# An antibody Fv against a Flammeovirga 8-oxo-dGTP diphosphatase

The starting design is an antibody Fv that sits across loops and strands of 8-oxo-dGTP diphosphatase from Flammeovirga, mainly through its heavy chain. Nothing here comes from a binding experiment: every structure and outcome is computed.

Target sequence: MTTKQLLQVATAVIINPDSPEEFLLAKRPLDRHLGGQWEFAGGKIEEGEDPEHAIVRELKEEFDIEVEVINKVCQHVYHYPEVSLDLHTFRVKIVSGDIKLLEHDAAVWVSKNEVETYLLASSNHEILQHI

Starting design: VH: EVQLQQSGTVLARPGASVKMSCEASGYTSTFRGLHWLKKRPGQGLEWIGTIYPYDGRTSYNQRFKGKAKLTAVTSTSTAYMELSSLTNEDSAVYYCTRRSWGGNDPRLVAYWGQGTTLTVSS VL: DIQMTQTTSSLSASLGDRVTISCRASQDIKNYLTWYQQKPDGTVKLLIYYASSLGSGVPSRFSGSGSGTDYSLTISNLEQEDVANYFCQQNYKSPKTFGGGTKLEIK

Predicted structure:
Amino acid sequence: MTTKQLLQVATAVIINPDSPEEFLLAKRPLDRHLGGQWEFAGGKIEEGEDPEHAIVRELKEEFDIEVEVINKVCQHVYHYPEVSLDLHTFRVKIVSGDIKLLEHDAAVWVSKNEVETYLLASSNHEILQHI
Amino acid sequence: EVQLQQSGTVLARPGASVKMSCEASGYTSTFRGLHWLKKRPGQGLEWIGTIYPYDGRTSYNQRFKGKAKLTAVTSTSTAYMELSSLTNEDSAVYYCTRRSWGGNDPRLVAYWGQGTTLTVSS
Amino acid sequence: DIQMTQTTSSLSASLGDRVTISCRASQDIKNYLTWYQQKPDGTVKLLIYYASSLGSGVPSRFSGSGSGTDYSLTISNLEQEDVANYFCQQNYKSPKTFGGGTKLEIK
Repeated sequence: MTTKQLLQVATAVIINPDSPEEFLLAKRPLDRHLGGQWEFAGGKIEEGEDPEHAIVRELKEEFDIEVEVINKVCQHVYHYPEVSLDLHTFRVKIVSGDIKLLEHDAAVWVSKNEVETYLLASSNHEILQHI
Repeated sequence: EVQLQQSGTVLARPGASVKMSCEASGYTSTFRGLHWLKKRPGQGLEWIGTIYPYDGRTSYNQRFKGKAKLTAVTSTSTAYMELSSLTNEDSAVYYCTRRSWGGNDPRLVAYWGQGTTLTVSS
Repeated sequence: DIQMTQTTSSLSASLGDRVTISCRASQDIKNYLTWYQQKPDGTVKLLIYYASSLGSGVPSRFSGSGSGTDYSLTISNLEQEDVANYFCQQNYKSPKTFGGGTKLEIK
């Protein structure tokens, strides 16, 4: 394999506004690629889009919330058989709105220690080293 | 506008159990926590625990594990706290509270119930 | 547990004054500090969250400052309606804990 598409993806560590040592995991829909796995929510960074703008836009689309980026957590590349992802991960806080599950099947607030009880998407495991 | 209406004053005997309620009129976020607090005369507020109505998950202060049980009924927007094996130390005012963002104002608002007074006496 | 200390339990000041109320944490709480106002009728209002962010509908004469373990609430141009008990809360780590409060009276 000489070259795969390298997709630019933004992901979020969404801080629980009621308990900031916790963050949100969201469950991918069963009818989508890698369905049923849990993830740090996010999506594709559009052409010409700043990664911080992308995560703010994606979380509005997925949960109907407004967020503010606190800091960048990490950036890492993950290689799936068909595609590689360049994941830009940001810690964010909710500044307005209540979470609605517009695209995910479920969501939970978890601590870092609780994450291992969930089937986490392979590309997201590296994020745990940096939170 | 969100209001937290708590149930009325409770008189109880040592060893009994009581259940008090907190009804959230208006709007309630299922992913925001509802917090229960204890206030005794001459002492500061103590956090008892938090319940998340979305999935019923609870988080407790270690000192109240086994003493307090938090539940919620989302269809009626009502949270409950049950206190068991009552002693005189449980005599207090109990508050429910939550935070939410204001409607047109993205800044935070706290909502507090009026409090439920519990008196435990022989 | 993170202990929250307000060493001043009561404070007396005149209308128009500027007053500062202090709150100290027993360890770094990473700015997860909230200030509340409890009026004499028992109603409670969130004034400041995340150490310095102003709550909804709160007049700009209220401000919060500090970091780490030391935090302050400042009330400028004191008004009669500011007669209240002011207490802080940390929500950085469980259990969430509160300061003992500072009662503010006008002259």

Numbering runs sequentially along each chain. Heavy-chain R32, G33, H35 and Y52 surround target D18, while heavy-chain F31 lies against target I99, L101 and A107. Heavy-chain W101 covers target I94 through G97, and light-chain Y32 rests on target P20.

## The aromatic residues of the heavy-chain loops

The first mutant combines heavy-chain Y52S and W101Q. Y52 hydrogen-bonds to target N16 and lies against D18 and W109; W101 spans the stretch around target V95. The result is a large predicted loss. S52 makes no lasting contact, and Q101 holds only target S96 and the V95 backbone. Removing both rings probably sacrifices too much buried surface.

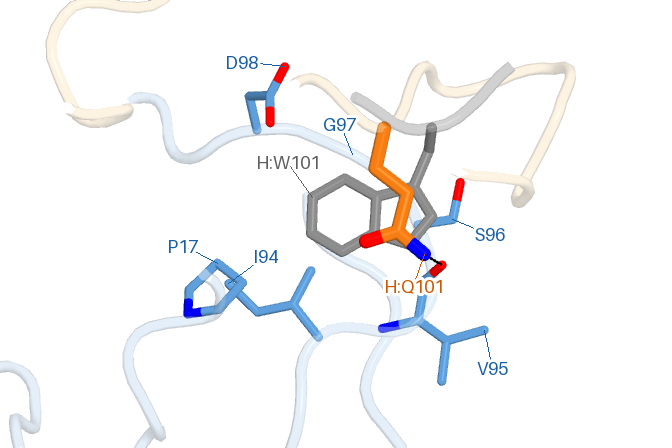
Heavy-chain W101Q beside target I94 through D98, with the old side chain gray, the new one orange and target residues blue. Each close-up shows one of several predicted models, with close polar atoms joined by dashes; only those that persist from model to model count as bonds in the text.

Heavy-chain F31Y and R99K are also made on the starting design. F31 occupies the nonpolar patch around target I99, whereas R99 has no stable contact. A predicted gain makes this the running best. Y31 hydrogen-bonds to the target A107 backbone and leans on W109, while heavy-chain Y54 shifts from target L101 to V108 and W109. The added hydroxyl plausibly helps, although K99, still off the target, could contribute indirectly.

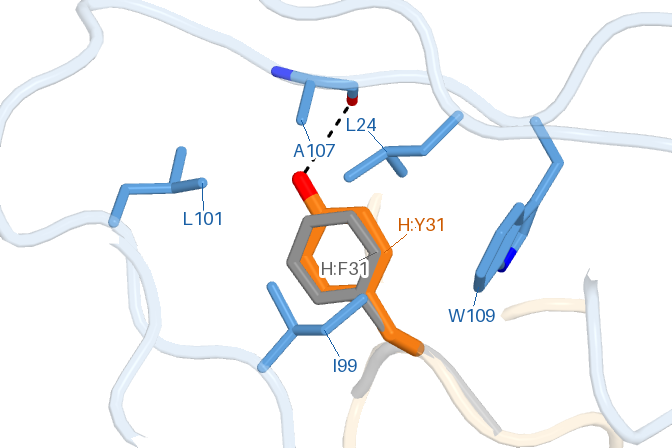
Heavy-chain F31Y among target I99, L101, A107 and W109.

With both mutations retained, the next mutant adds heavy-chain Y27Q and Y52P. Y27 grazes target D98, and Y52 bridges target N16, D18 and W109. A large predicted loss follows, and the antibody cannot be placed reliably. Proline lacks tyrosine's aromatic ring and hydroxyl, and may also distort CDR-H2.

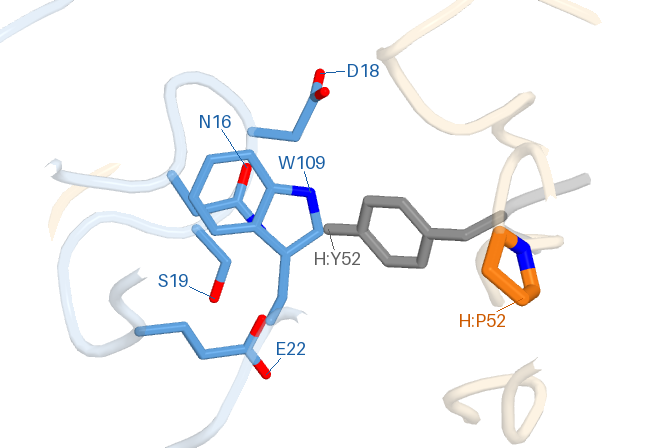
Heavy-chain Y52P, laid onto the earlier design's pose, near target N16, D18 and W109.

## Around target D18, P20 and W109

Heavy-chain G33R replaces a glycine whose backbone hydrogen-bonds to target D18, and light-chain Y92M replaces a ring that skims target P20 and E21. Together they bring a large predicted loss, leaving the binding orientation uncertain. Arginine complements aspartate in charge, but there may be no room for it here.

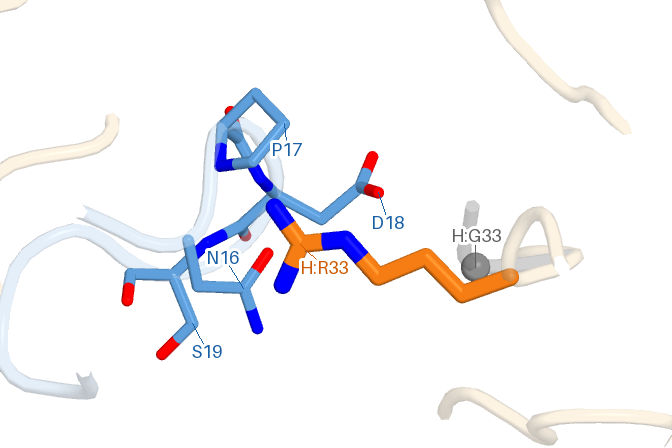
Heavy-chain G33R, laid onto the earlier design's pose, beside target N16 through S19.

Heavy-chain Y52S and Y54I change two rings that meet target W109, with Y52 also reaching target N16 and D18, and Y54 touching target V108. The predicted loss is large, and no dependable arrangement emerges. The smaller side chains probably cover W109 poorly.

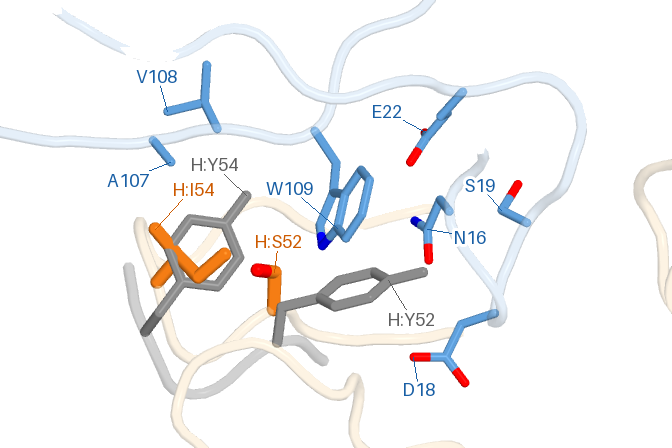
Heavy-chain Y52S and Y54I near target N16, D18, V108 and W109.

Another mutant pairs heavy-chain S29M, at a contact with target D98, and light-chain Y32H, at a contact with target P20. It suffers a large predicted loss and has no trustworthy placement. Methionine may crowd its site, or histidine may cover the proline less well than tyrosine does.

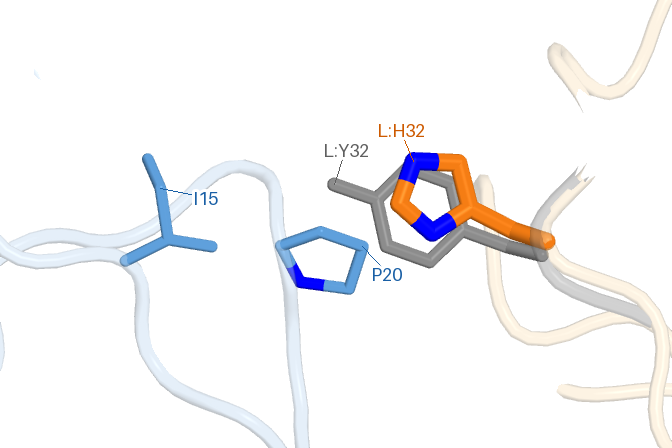
Light-chain Y32H, laid onto the earlier design's pose, beside target I15 and P20.

Heavy-chain G33D and light-chain Y32S revisit the backbone bond to target D18 and the ring on target P20. This too is a large predicted loss, with the complex unresolved. The new aspartate could repel D18, while serine offers P20 little surface.

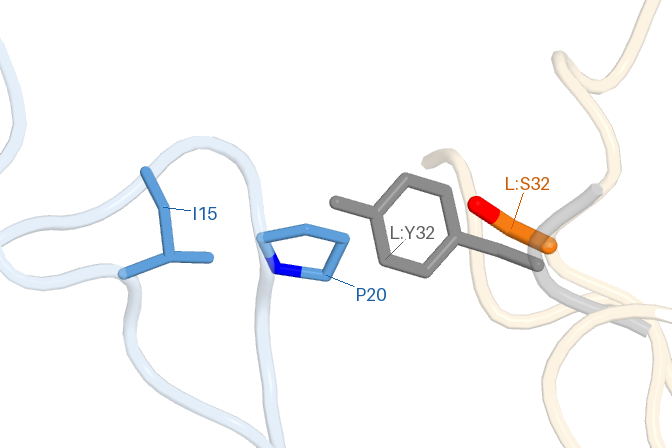
Light-chain Y32S, laid onto the earlier design's pose, beside target I15 and P20.

## CDR-H1 and target D98

Heavy-chain Y31I and R32K alter neighbours: Y31 contacts target I99, A107 and W109, and R32 touches target P17 and forms a salt bridge with D18. The pair produces a large predicted loss. I31 keeps only target I99, K32 turns to target D98, and heavy-chain G33 loses its bond to target D18. The loop appears to loosen at both anchors, though either mutation could be responsible.

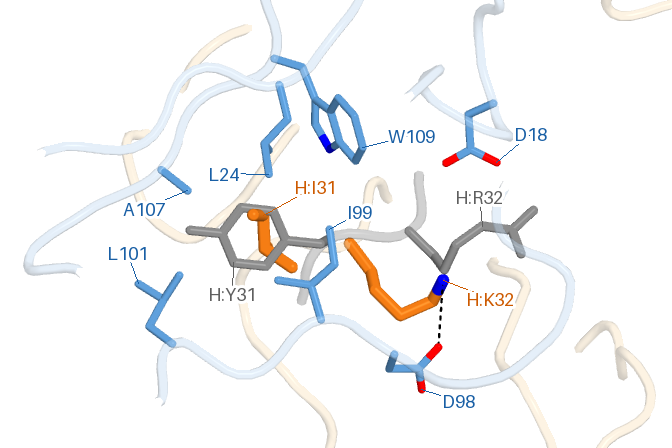
Heavy-chain Y31I and R32K with target D18, D98, I99, A107 and W109.

Heavy-chain Y27G and S100V replace residues that only brush target D98. The prediction is essentially unchanged, and neither mutation is kept. Neither new residue holds the target, and light-chain N91 loses a hydrogen bond to the target D18 backbone. Since the ring of Y27 seems dispensable, Y52P is the likelier cause of the earlier loss with Y27Q.

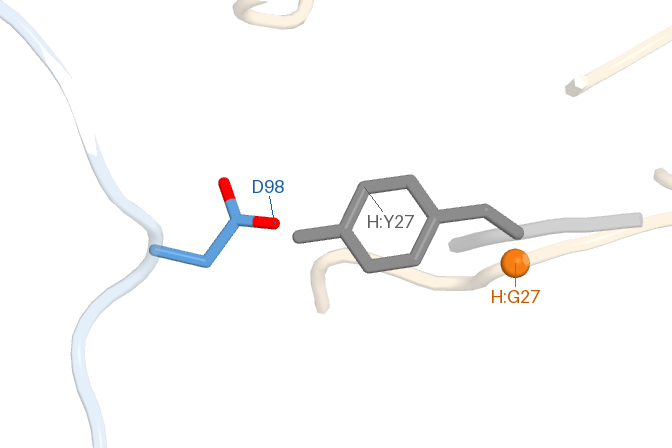
Heavy-chain Y27G near target D98.

Next come heavy-chain S29Y and R32I, where serine meets target D98 and arginine pairs with target D18. The outcome is a large predicted loss. Y29 finds no steady partner, I32 makes only glancing contacts, and heavy-chain Y52 and light-chain N91 both let go of target D18. As with R32K, losing the salt bridge to D18 is a plausible cause.

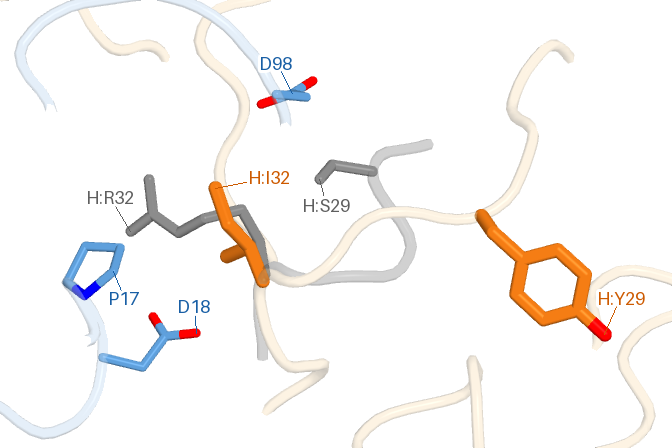
Heavy-chain S29Y and R32I near target P17, D18 and D98.

## CDR-H3, CDR-H2 and the light-chain edge

Heavy-chain W101F accompanies light-chain N91I. In the running best, W101 covers target P17 and I94 through G97, bonding to the V95 backbone, and N91 bonds to the backbone of target P17 and D18. The mutant shows a predicted gain and becomes the running best. F101 still covers target I94 through G97, and I91 settles against target P20. Heavy-chain Y31 now reaches target L101, and heavy-chain R32 adds a salt bridge to target D98. These contacts may outweigh the lost hydrogen bonds, but the two mutations cannot be separated.

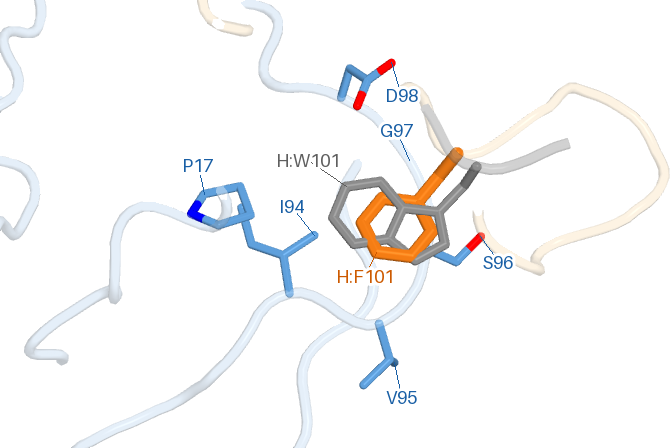
Heavy-chain W101F beside target P17 and I94 through D98.

On this background, heavy-chain G33P and R57D alter the backbone bond to target D18 and a salt bridge to target E22. A large predicted loss results, with no credible docking. Proline has no backbone NH to donate, and aspartate would face a like charge, so both are suspect.

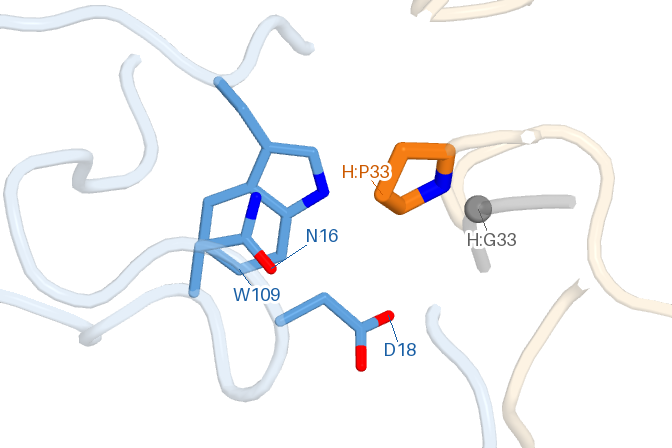
Heavy-chain G33P near target N16, D18 and W109.

Heavy-chain Y52M and light-chain I91M replace the ring between target N16, D18 and W109 and the branched side chain on target P20. Here the predicted loss is again large. M52 retains only target W109, and M91 scarcely reaches target D18 and P20. Flexible methionine seems a poor substitute for the shape and hydroxyl of Y52, although the light-chain mutation may share the blame.

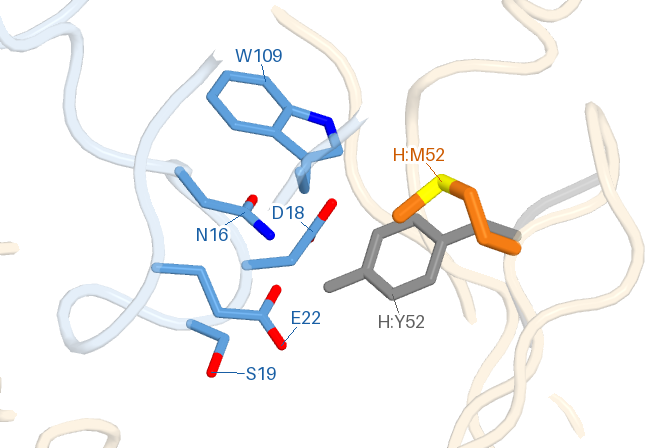
Heavy-chain Y52M among target N16, D18 and W109.

Heavy-chain Y31L and F101W change the rings on the target's I99 patch and its I94 through G97 stretch. The prediction stays about level, so the running best stands. L31 keeps target I99 and the backbone bond to W109, but heavy-chain Y54 loses target V108 and W109. W101 adds contact with target D98 and a bond to the G97 backbone, which may compensate.

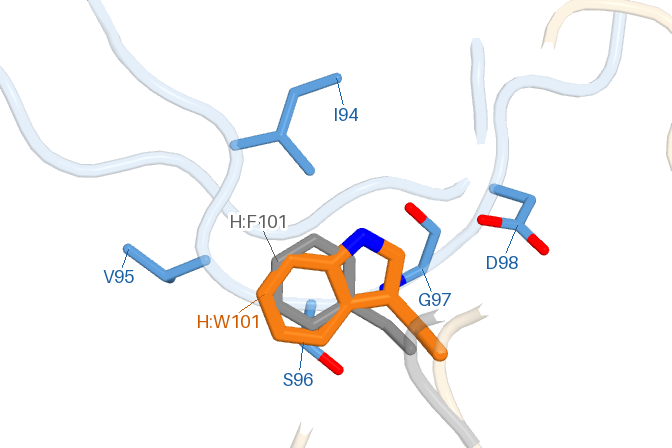
Heavy-chain F101W beside target I94 through D98.

Heavy-chain D55N and light-chain K30D lie at the rim, where D55 grazes target V108 and K30 has no lasting contact. They yield a predicted gain, and both are kept. N55 remains marginal and D30 stays off the target, so their own contacts do not explain the result. The effect may be indirect: heavy-chain S29 now bonds to the target I99 backbone, and heavy-chain R57 rests on target W109 and bonds to its backbone.

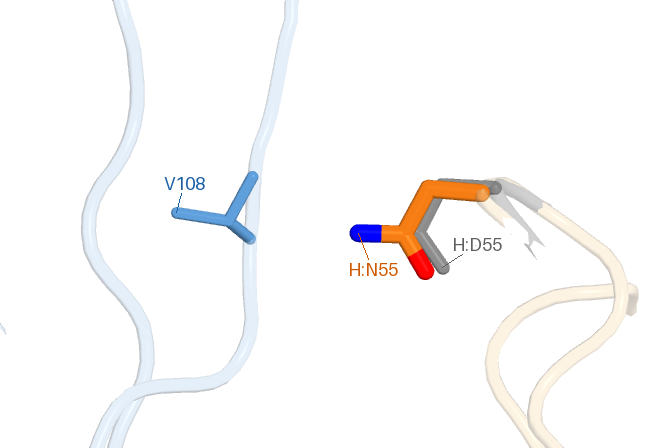
Heavy-chain D55N near target V108.

## The whole interface

The best design carries heavy-chain F31Y, D55N, R99K and W101F with light-chain K30D and N91I. It shows a large predicted gain over the start, and its interface is modelled with confidence.

Final design: VH: EVQLQQSGTVLARPGASVKMSCEASGYTSTYRGLHWLKKRPGQGLEWIGTIYPYNGRTSYNQRFKGKAKLTAVTSTSTAYMELSSLTNEDSAVYYCTRKSFGGNDPRLVAYWGQGTTLTVSS VL: DIQMTQTTSSLSASLGDRVTISCRASQDIDNYLTWYQQKPDGTVKLLIYYASSLGSGVPSRFSGSGSGTDYSLTISNLEQEDVANYFCQQIYKSPKTFGGGTKLEIK

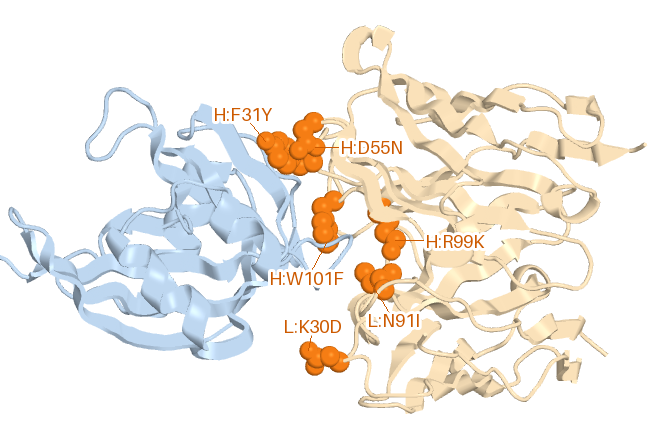
The final complex, with the target pale blue, the binder pale orange and side chains that differ from the start as orange spheres.

Because the mutations come in pairs, preferences at single positions are inferences. The predictions favor enclosing target D18 with heavy-chain arginine at 32, glycine at 33 and tyrosine at 52, alongside the unvaried H35. Heavy-chain 31 suits a hydrophobic residue that preserves the backbone bond to target W109: tyrosine serves, and leucine is tolerated together with F101W. Heavy-chain 101 suits an aromatic ring over target I94 through G97.

Around this core, the predictions favor keeping heavy-chain Y54 near target W109, heavy-chain R57 opposite target E22, a small serine at heavy-chain 29, and light-chain Y32 and I91 against target P20. They disfavor designs that remove the ring at heavy-chain 52, put a side chain at heavy-chain 33, or give up the salt bridge to target D18.